# A two-helix minibinder for a YopT-type peptidase domain

The target, a peptidase C58 YopT-type domain-containing protein from Alphaproteobacteria: MPLLDQTAGFSQVNVMKGSANQAATAGACHNFSLEWLAAMYADARPANAAARMRALGKNKGGAAMVTQTVFSNEWSRQSAAAADKGVAAWRGLQFVRDIIPYAAYTEASFLAGLNGTDVAGLIYSFWFTGSVAGAGGGAHTIAFFRKMKTGRGTTGKADNQVFAFDPNFGECLIVEGGLPAWVTDMLSQYGPCNAHWMRGFRTIA

The starting binder, 75 residues long: DDDEEIKRLLKVVKKFEDYIKENIKKQSNKELLRMVKEVFQLLQRYFEEDYKDNDNYKEIMKILRDMLKKLKERQ

Co-folded model of the target and the binder:
Amino acid sequence: MPLLDQTAGFSQVNVMKGSANQAATAGACHNFSLEWLAAMYADARPANAAARMRALGKNKGGAAMVTQTVFSNEWSRQSAAAADKGVAAWRGLQFVRDIIPYAAYTEASFLAGLNGTDVAGLIYSFWFTGSVAGAGGGAHTIAFFRKMKTGRGTTGKADNQVFAFDPNFGECLIVEGGLPAWVTDMLSQYGPCNAHWMRGFRTIA
Amino acid sequence: DDDEEIKRLLKVVKKFEDYIKENIKKQSNKELLRMVKEVFQLLQRYFEEDYKDNDNYKEIMKILRDMLKKLKERQ
């Protein structure tokens, strides 16, 4: 089932060849999202959405699988934050700051963070109650990319277009006014959202 | 180009090899072996059917097999 404003489909479950539960866990979705984000910094043209999904289904998916193991190990050894920064660096992505610190989810805080961002590349993690009673909920990671407009002043401002990538569904291109409907649709795939965390990353190169 | 993309994956696997080497003294041999086995199995499942004759894929799998052998010898 496609997300609202989806422009190209992708399924980490199909790429992982039948490991649906493992592919939905934090490690795999984190690393597919980081691969997508690196690709967006290299070339964010909307017309290339299908090509980006094909690359994620090949070598970039392989890279995500390798760094999944590293990510899980670093999470256990240190912390989620250290693991996140470490595997991002493998792709030339440098952590900038938390755009939304880990906190209880509200749509208002999601919109404020995403609409107010001064960083184009965003990794977004959320924790949810499962759609199946007694499933214990879960965690998932997706990415956003928002081109920064350059004004005549010293500060860039966010583009009114937002790219999104959910490793379970694919890439979307959302007009800014569509974000409330989009996040409602996306979260409906998972269930009530308890907490979220949004981090900004920039390319080193 | 599929061959160029597999060559890029080879670079990632070489960084993974370096990562394992850096962790030799920091983590148990059992955990390092588990990590290398996991990467080997995932990449084989993902790539073997389409890339078994690709020289870069063969090199990737050789690196991982050599790592497994070395870690098993350390047990």

The site is mostly helical. It runs from target Lys58 and Asn59, across the small Gly62 and Ala63 and the nonpolar Met65, Val66, Val70 and Trp90, to the polar Asn73, Glu74 and Arg77. The binder lays two helices against it. Every structure and binding outcome here is computed, not measured. Each round changes the parent, the best design so far, and is compared with it.

Round 1. Y19L+Y46L is predicted to bind much more weakly. In the parent, binder Tyr19 packs on target Val70 and Trp90 and hydrogen-bonds to Asn73 and Glu74, while binder Tyr46 bonds to the target backbone around Gly57. Leucine side chains cannot form such bonds. The variant has no reliable modelled pose, so the two losses cannot be separated.

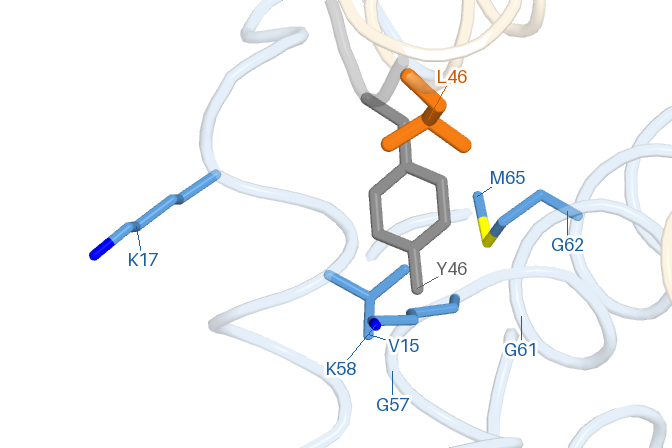
Y46L near target Val15, Gly57 and Met65, with the old side chain gray, the new one orange and target residues blue. These views use one predicted model apiece and draw its polar contacts as dashes; the discussion ignores those that don't recur across predictions.

Round 2. With I6M+N23M, predicted affinity is higher. Binder Asn23 only grazed target Arg77, whereas the longer Met23 packs against it, plausibly using the arginine's hydrocarbon stem. Binder Met6 makes no lasting contact, so position 23 is the likelier contributor, though neither change is tested alone. This design becomes the parent.

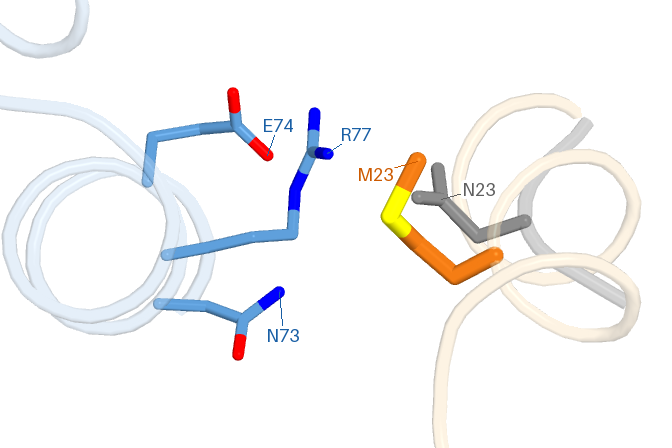
N23M beside target Asn73, Glu74 and Arg77.

Round 3. R8Y+K15L+K37E+L42S is predicted to bind more tightly. Binder Arg8 had no steady partner, but Tyr8 hydrogen-bonds to target Glu35 and packs on Lys60 and Ala63. Binder Leu15 keeps lysine's contact with target Trp90, Glu37 stays clear, and Ser42 gives up most of the packing on target Met65. The tyrosine's added contacts may explain the gain, and all four changes are carried forward.

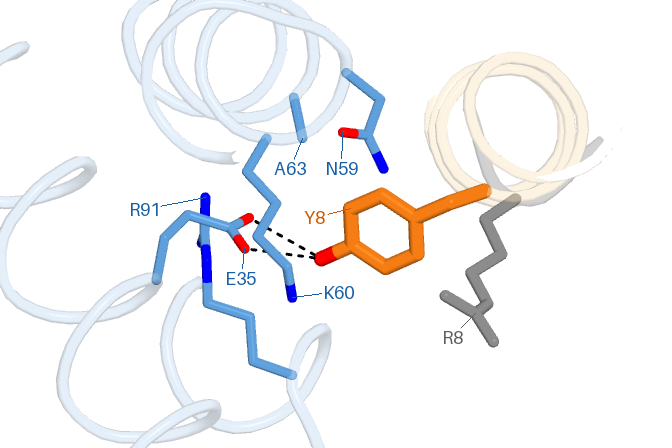
R8Y among target Glu35, Lys60 and Ala63.

Round 4. Predicted affinity is lower for L9P+L15A+K26R+F47G. Binder Gly47 loses phenylalanine's packing on target Lys58 and Gly62, and Pro9 trades target Ala63 for Asn59. Binder Ala15 still touches target Trp90, and Arg26 keeps a positive charge near target Arg77. Proline and glycine both tend to destabilize helices, which may compound the lost packing. The parent stays.

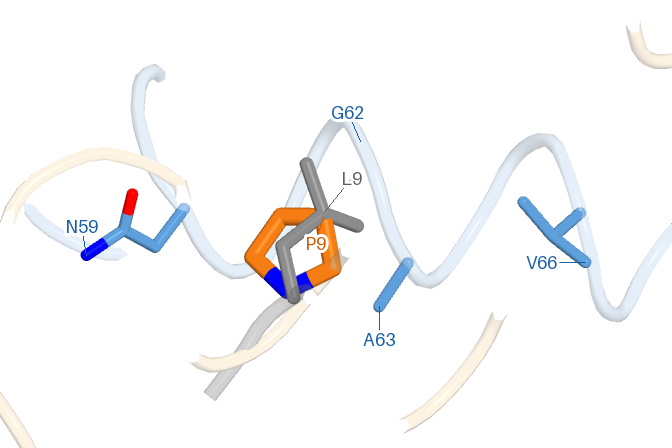
L9P near target Asn59, Gly62 and Ala63.

Round 5. Y8F+F16I+K26D+R45E gives much lower predicted affinity. The pose shifts: binder Phe8 lacks the bond to target Glu35 and lies by Trp90 and Arg91. Binder Ile16 retains target Val70 but loses Val66 and Trp90. New polar contacts, a salt bridge from binder Asp26 to target Arg77 and a hydrogen bond from binder Glu45 to target Ser19, apparently cannot compensate.

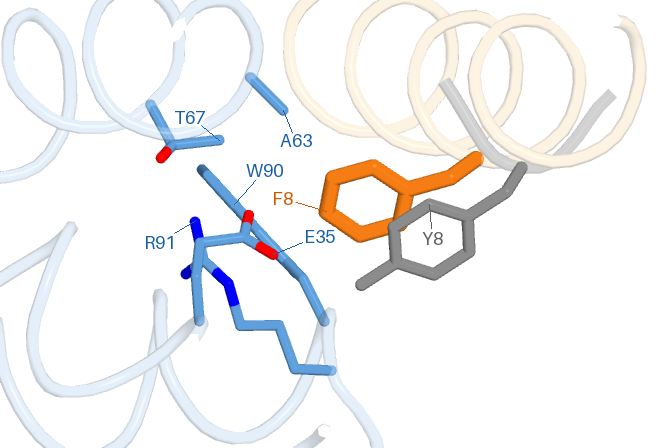
Y8F, with the old binder laid onto the new pose, near target Glu35, Ala63, Trp90 and Arg91.

Round 6. L9F+V12A+K26R+Q27M is predicted to bind far more weakly. Binder Val12 spanned target Ala63, Val66 and Trp90, but alanine reaches only Ala63. Binder Phe9 loses that same target alanine, and Met27 gives up glutamine's hydrogen bond to target Asn73. Binder Phe16 and Tyr19 also leave target Trp90, suggesting that the nonpolar center has loosened.

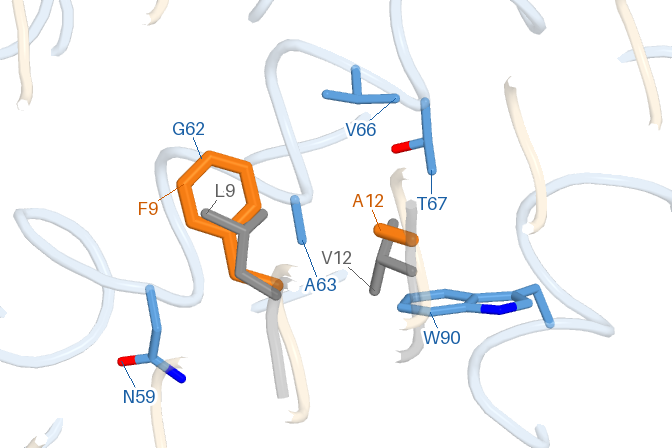
L9F+V12A against target Gly62, Ala63, Val66 and Trp90.

Round 7. E5D+E38D+Y46L+F47L leaves predicted affinity about the same. The shorter binder Asp5 and Asp38 lose, respectively, a salt bridge to target Lys58 and a hydrogen bond to target Thr69. The two leucines still cover target Val15, Lys58 and Met65, so aromatic rings seem optional there. This points to the loss of binder Tyr19 as the likelier cause in round 1. The parent is kept.

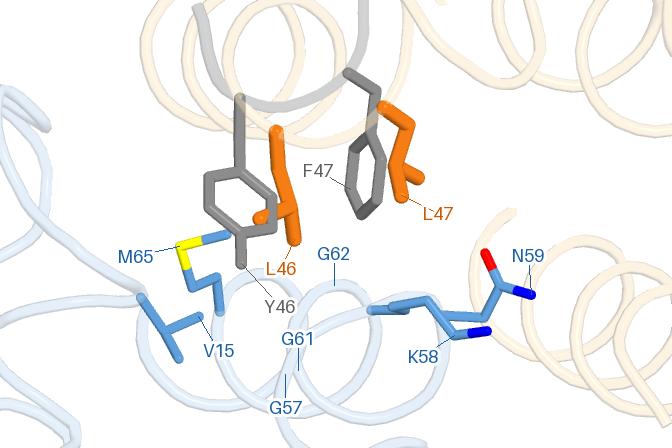
Y46L+F47L near target Val15, Gly57, Lys58 and Met65.

Round 8. For E5D+Y8F+K26R+Y51F, predicted affinity is lower. Binder Phe8 still packs on target Lys60 and Ala63, but has no hydroxyl to offer Glu35. Binder positions 26 and 51 make little contact, and Asp5 was tolerated in round 7, so the missing hydroxyl is a reasonable suspect. Binder Val12 also loses touch with target Trp90.

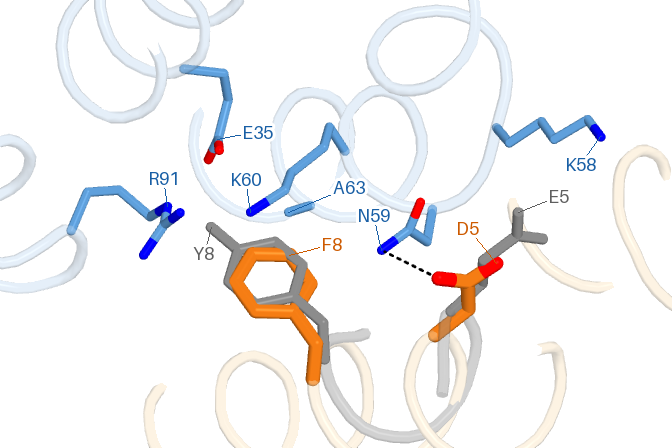
Y8F+E5D near target Glu35, Lys58, Asn59 and Lys60.

Round 9. L9W+L15P+Y19F+E38R is predicted to bind much more weakly. No dependable pose emerges, so any explanation rests on the parent. Binder Trp9 may be too bulky against target Gly62 and Ala63, Pro15 probably disrupts the first helix, and Phe19 lacks the hydroxyl for bonding to target Asn73 and Glu74.

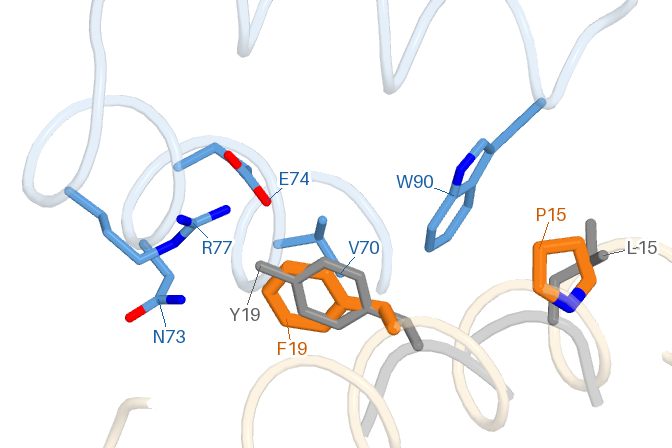
Y19F+L15P with target Val70, Asn73, Glu74 and Trp90.

Round 10. Predicted affinity is far lower with Y8F+Y19R+K26L+L43D. Again the model cannot place the binder with confidence. Binder Tyr8 and Tyr19 are both gone, and aspartate replaces Leu43, which lay on target Gly62 and Val66. Burying a charge there is likely to be costly, but its share is unknown.

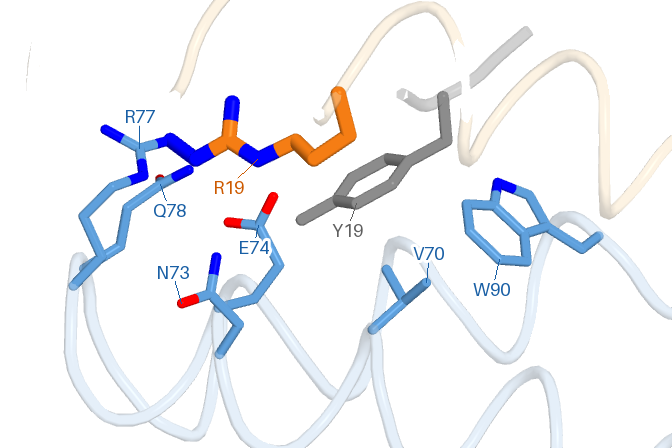
Y19R near target Val70, Asn73, Glu74 and Trp90.

Round 11. V12F+L15F+Y19L+L43V yields much lower predicted affinity. The binder moves, with Phe12 leaving target Ala63 and Val66 for Thr67 and Val70, though it and Phe15 still touch Trp90. Binder Leu19 keeps only packing on target Glu74, Val43 loses target Gly62, and Tyr8 loses its bond to target Glu35. Together with round 6, this suggests that position 12 needs a closely matched size.

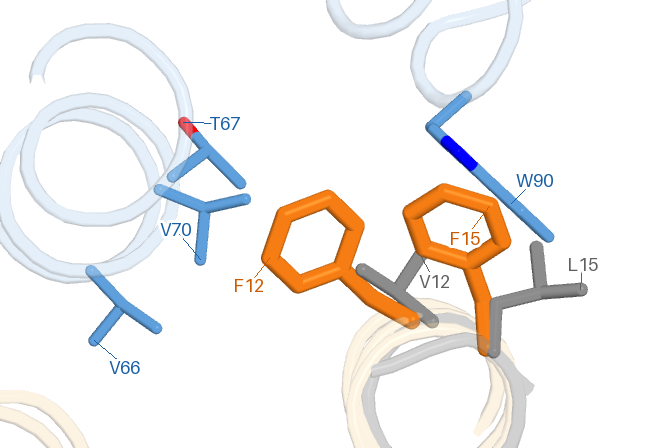
V12F+L15F, with the old binder laid onto the new pose, by target Val66, Thr67, Val70 and Trp90.

Round 12. E5D+E38R is predicted to bind about as tightly as the parent, which stays. Binder Asp5 packs on target Asn59 without the salt bridge to Lys58, and binder Arg38 merely brushes target Thr69, where glutamate formed a hydrogen bond. As in round 7, these bonds seem dispensable, perhaps because water competes for them.

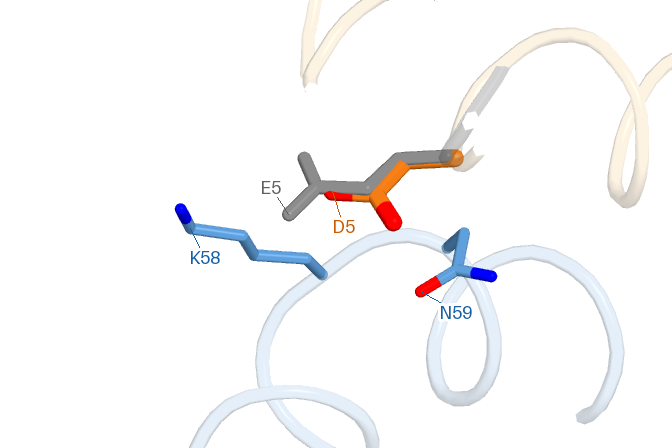
E5D beside target Lys58 and Asn59.

Round 13. With L15A+F16Y+Y19R+M35E, predicted affinity is much lower. Binder Ala15 and Tyr16 keep their partners. Binder Arg19 replaces tyrosine's hydrogen bonds with a salt bridge to target Glu74, and binder Glu35 bonds to target Asn73, where methionine packed. The contacts alone do not explain so large a loss. One possibility is the cost of stripping water from polar groups beside target Val66 and Val70.

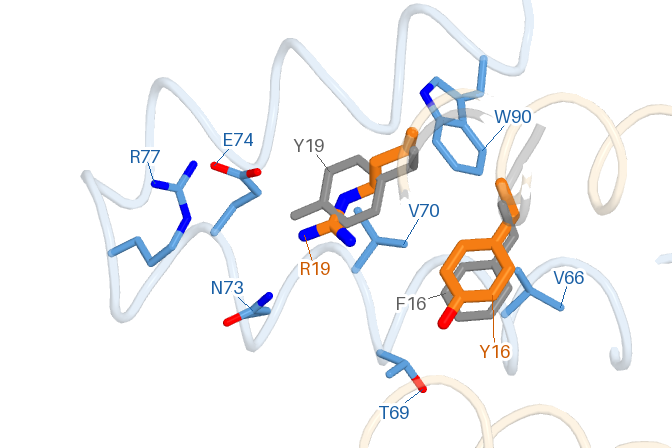
Y19R+F16Y against target Val66, Val70, Glu74 and Trp90.

Round 14. L9M+L15K+L43V+Y46K leaves predicted affinity essentially unchanged. Binder Met9 keeps leucine's contacts with target Gly62 and Ala63, while Val43 only skims target Val66. Binder Lys15 packs on target Trp90, and Lys46 preserves the bond to the backbone of target Gly57. Lysine's hydrocarbon stem can evidently stand in at both positions. The parent is retained.

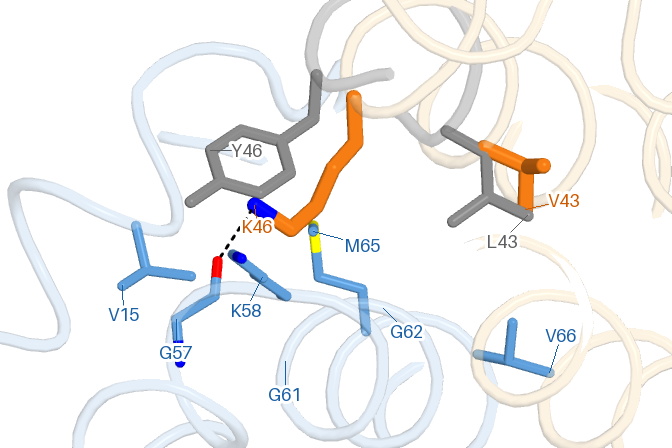
Y46K+L43V near target Gly57, Gly62, Met65 and Val66.

Round 15. E5R+L43R is predicted to bind far more weakly. Binder Arg5 keeps its contacts with target Asn59 but loses the salt bridge to Lys58. Binder Arg43 lies on target Gly62 and Met65 instead of Val66, and neighboring binder Val39 and Tyr46 lose packing. Since that salt bridge seemed dispensable, a bulky charge at position 43 is the likelier cause, although repulsion at position 5 may contribute.

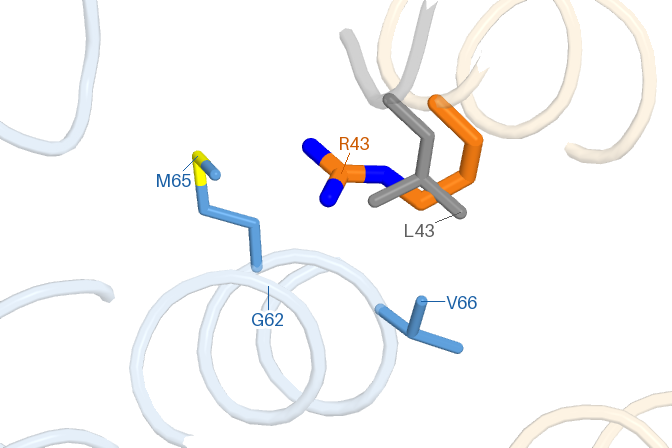
L43R against target Gly62, Met65 and Val66.

Round 16. L43N+Y46L shows little difference in predicted affinity. Binder Asn43 hardly reaches target Val66, and Leu46 packs only on target Val15, while binder Arg45 gains bonds to the backbone of target Val15 and Lys17. Position 43 thus appears to tolerate a compact, neutral residue, even a polar one. The parent stays.

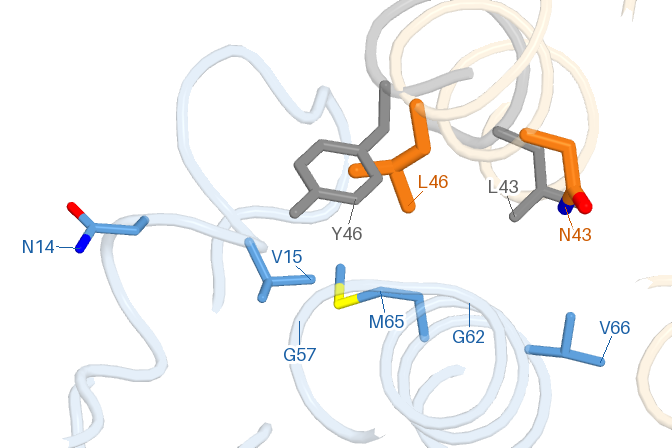
Y46L+L43N near target Val15, Gly62, Met65 and Val66.

The best design is that of round 3, which carries I6M+R8Y+K15L+N23M+K37E+L42S. It has a confidently modelled interface and is predicted to bind much more tightly than the starting binder.

Its sequence: DDDEEMKYLLKVVKLFEDYIKEMIKKQSNKELLRMVEEVFQSLQRYFEEDYKDNDNYKEIMKILRDMLKKLKERQ

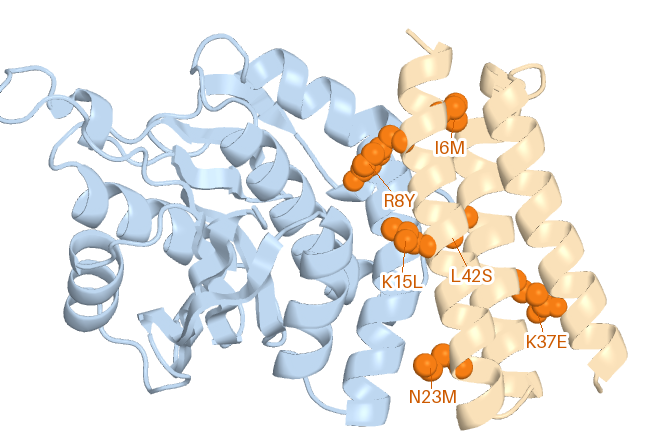
The final complex, with the target pale blue, the binder pale orange and side chains that differ from the start as orange spheres.

The predictions favor an interface carried mainly by the binder's first helix, although no change was tested singly. At its center, a modestly sized Val12 and an aromatic Phe16 cover target Val66 and Trp90. Tyrosines on either side combine packing with hydrogen bonds: Tyr8 to target Glu35, and Tyr19 to target Asn73 and Glu74. Every variant replacing one of these four has lower predicted affinity. Leucine or methionine suits binder position 9, and methionine at 23 adds packing on target Arg77.

Binder positions 15 and 46 accept varied side chains with some hydrocarbon length, position 38 accepts either charge, and position 47 accepts leucine or phenylalanine. The predictions argue against a charge at position 43, large rings at 9 or 12, proline or glycine in the contacting helices, and trading central packing for new salt bridges.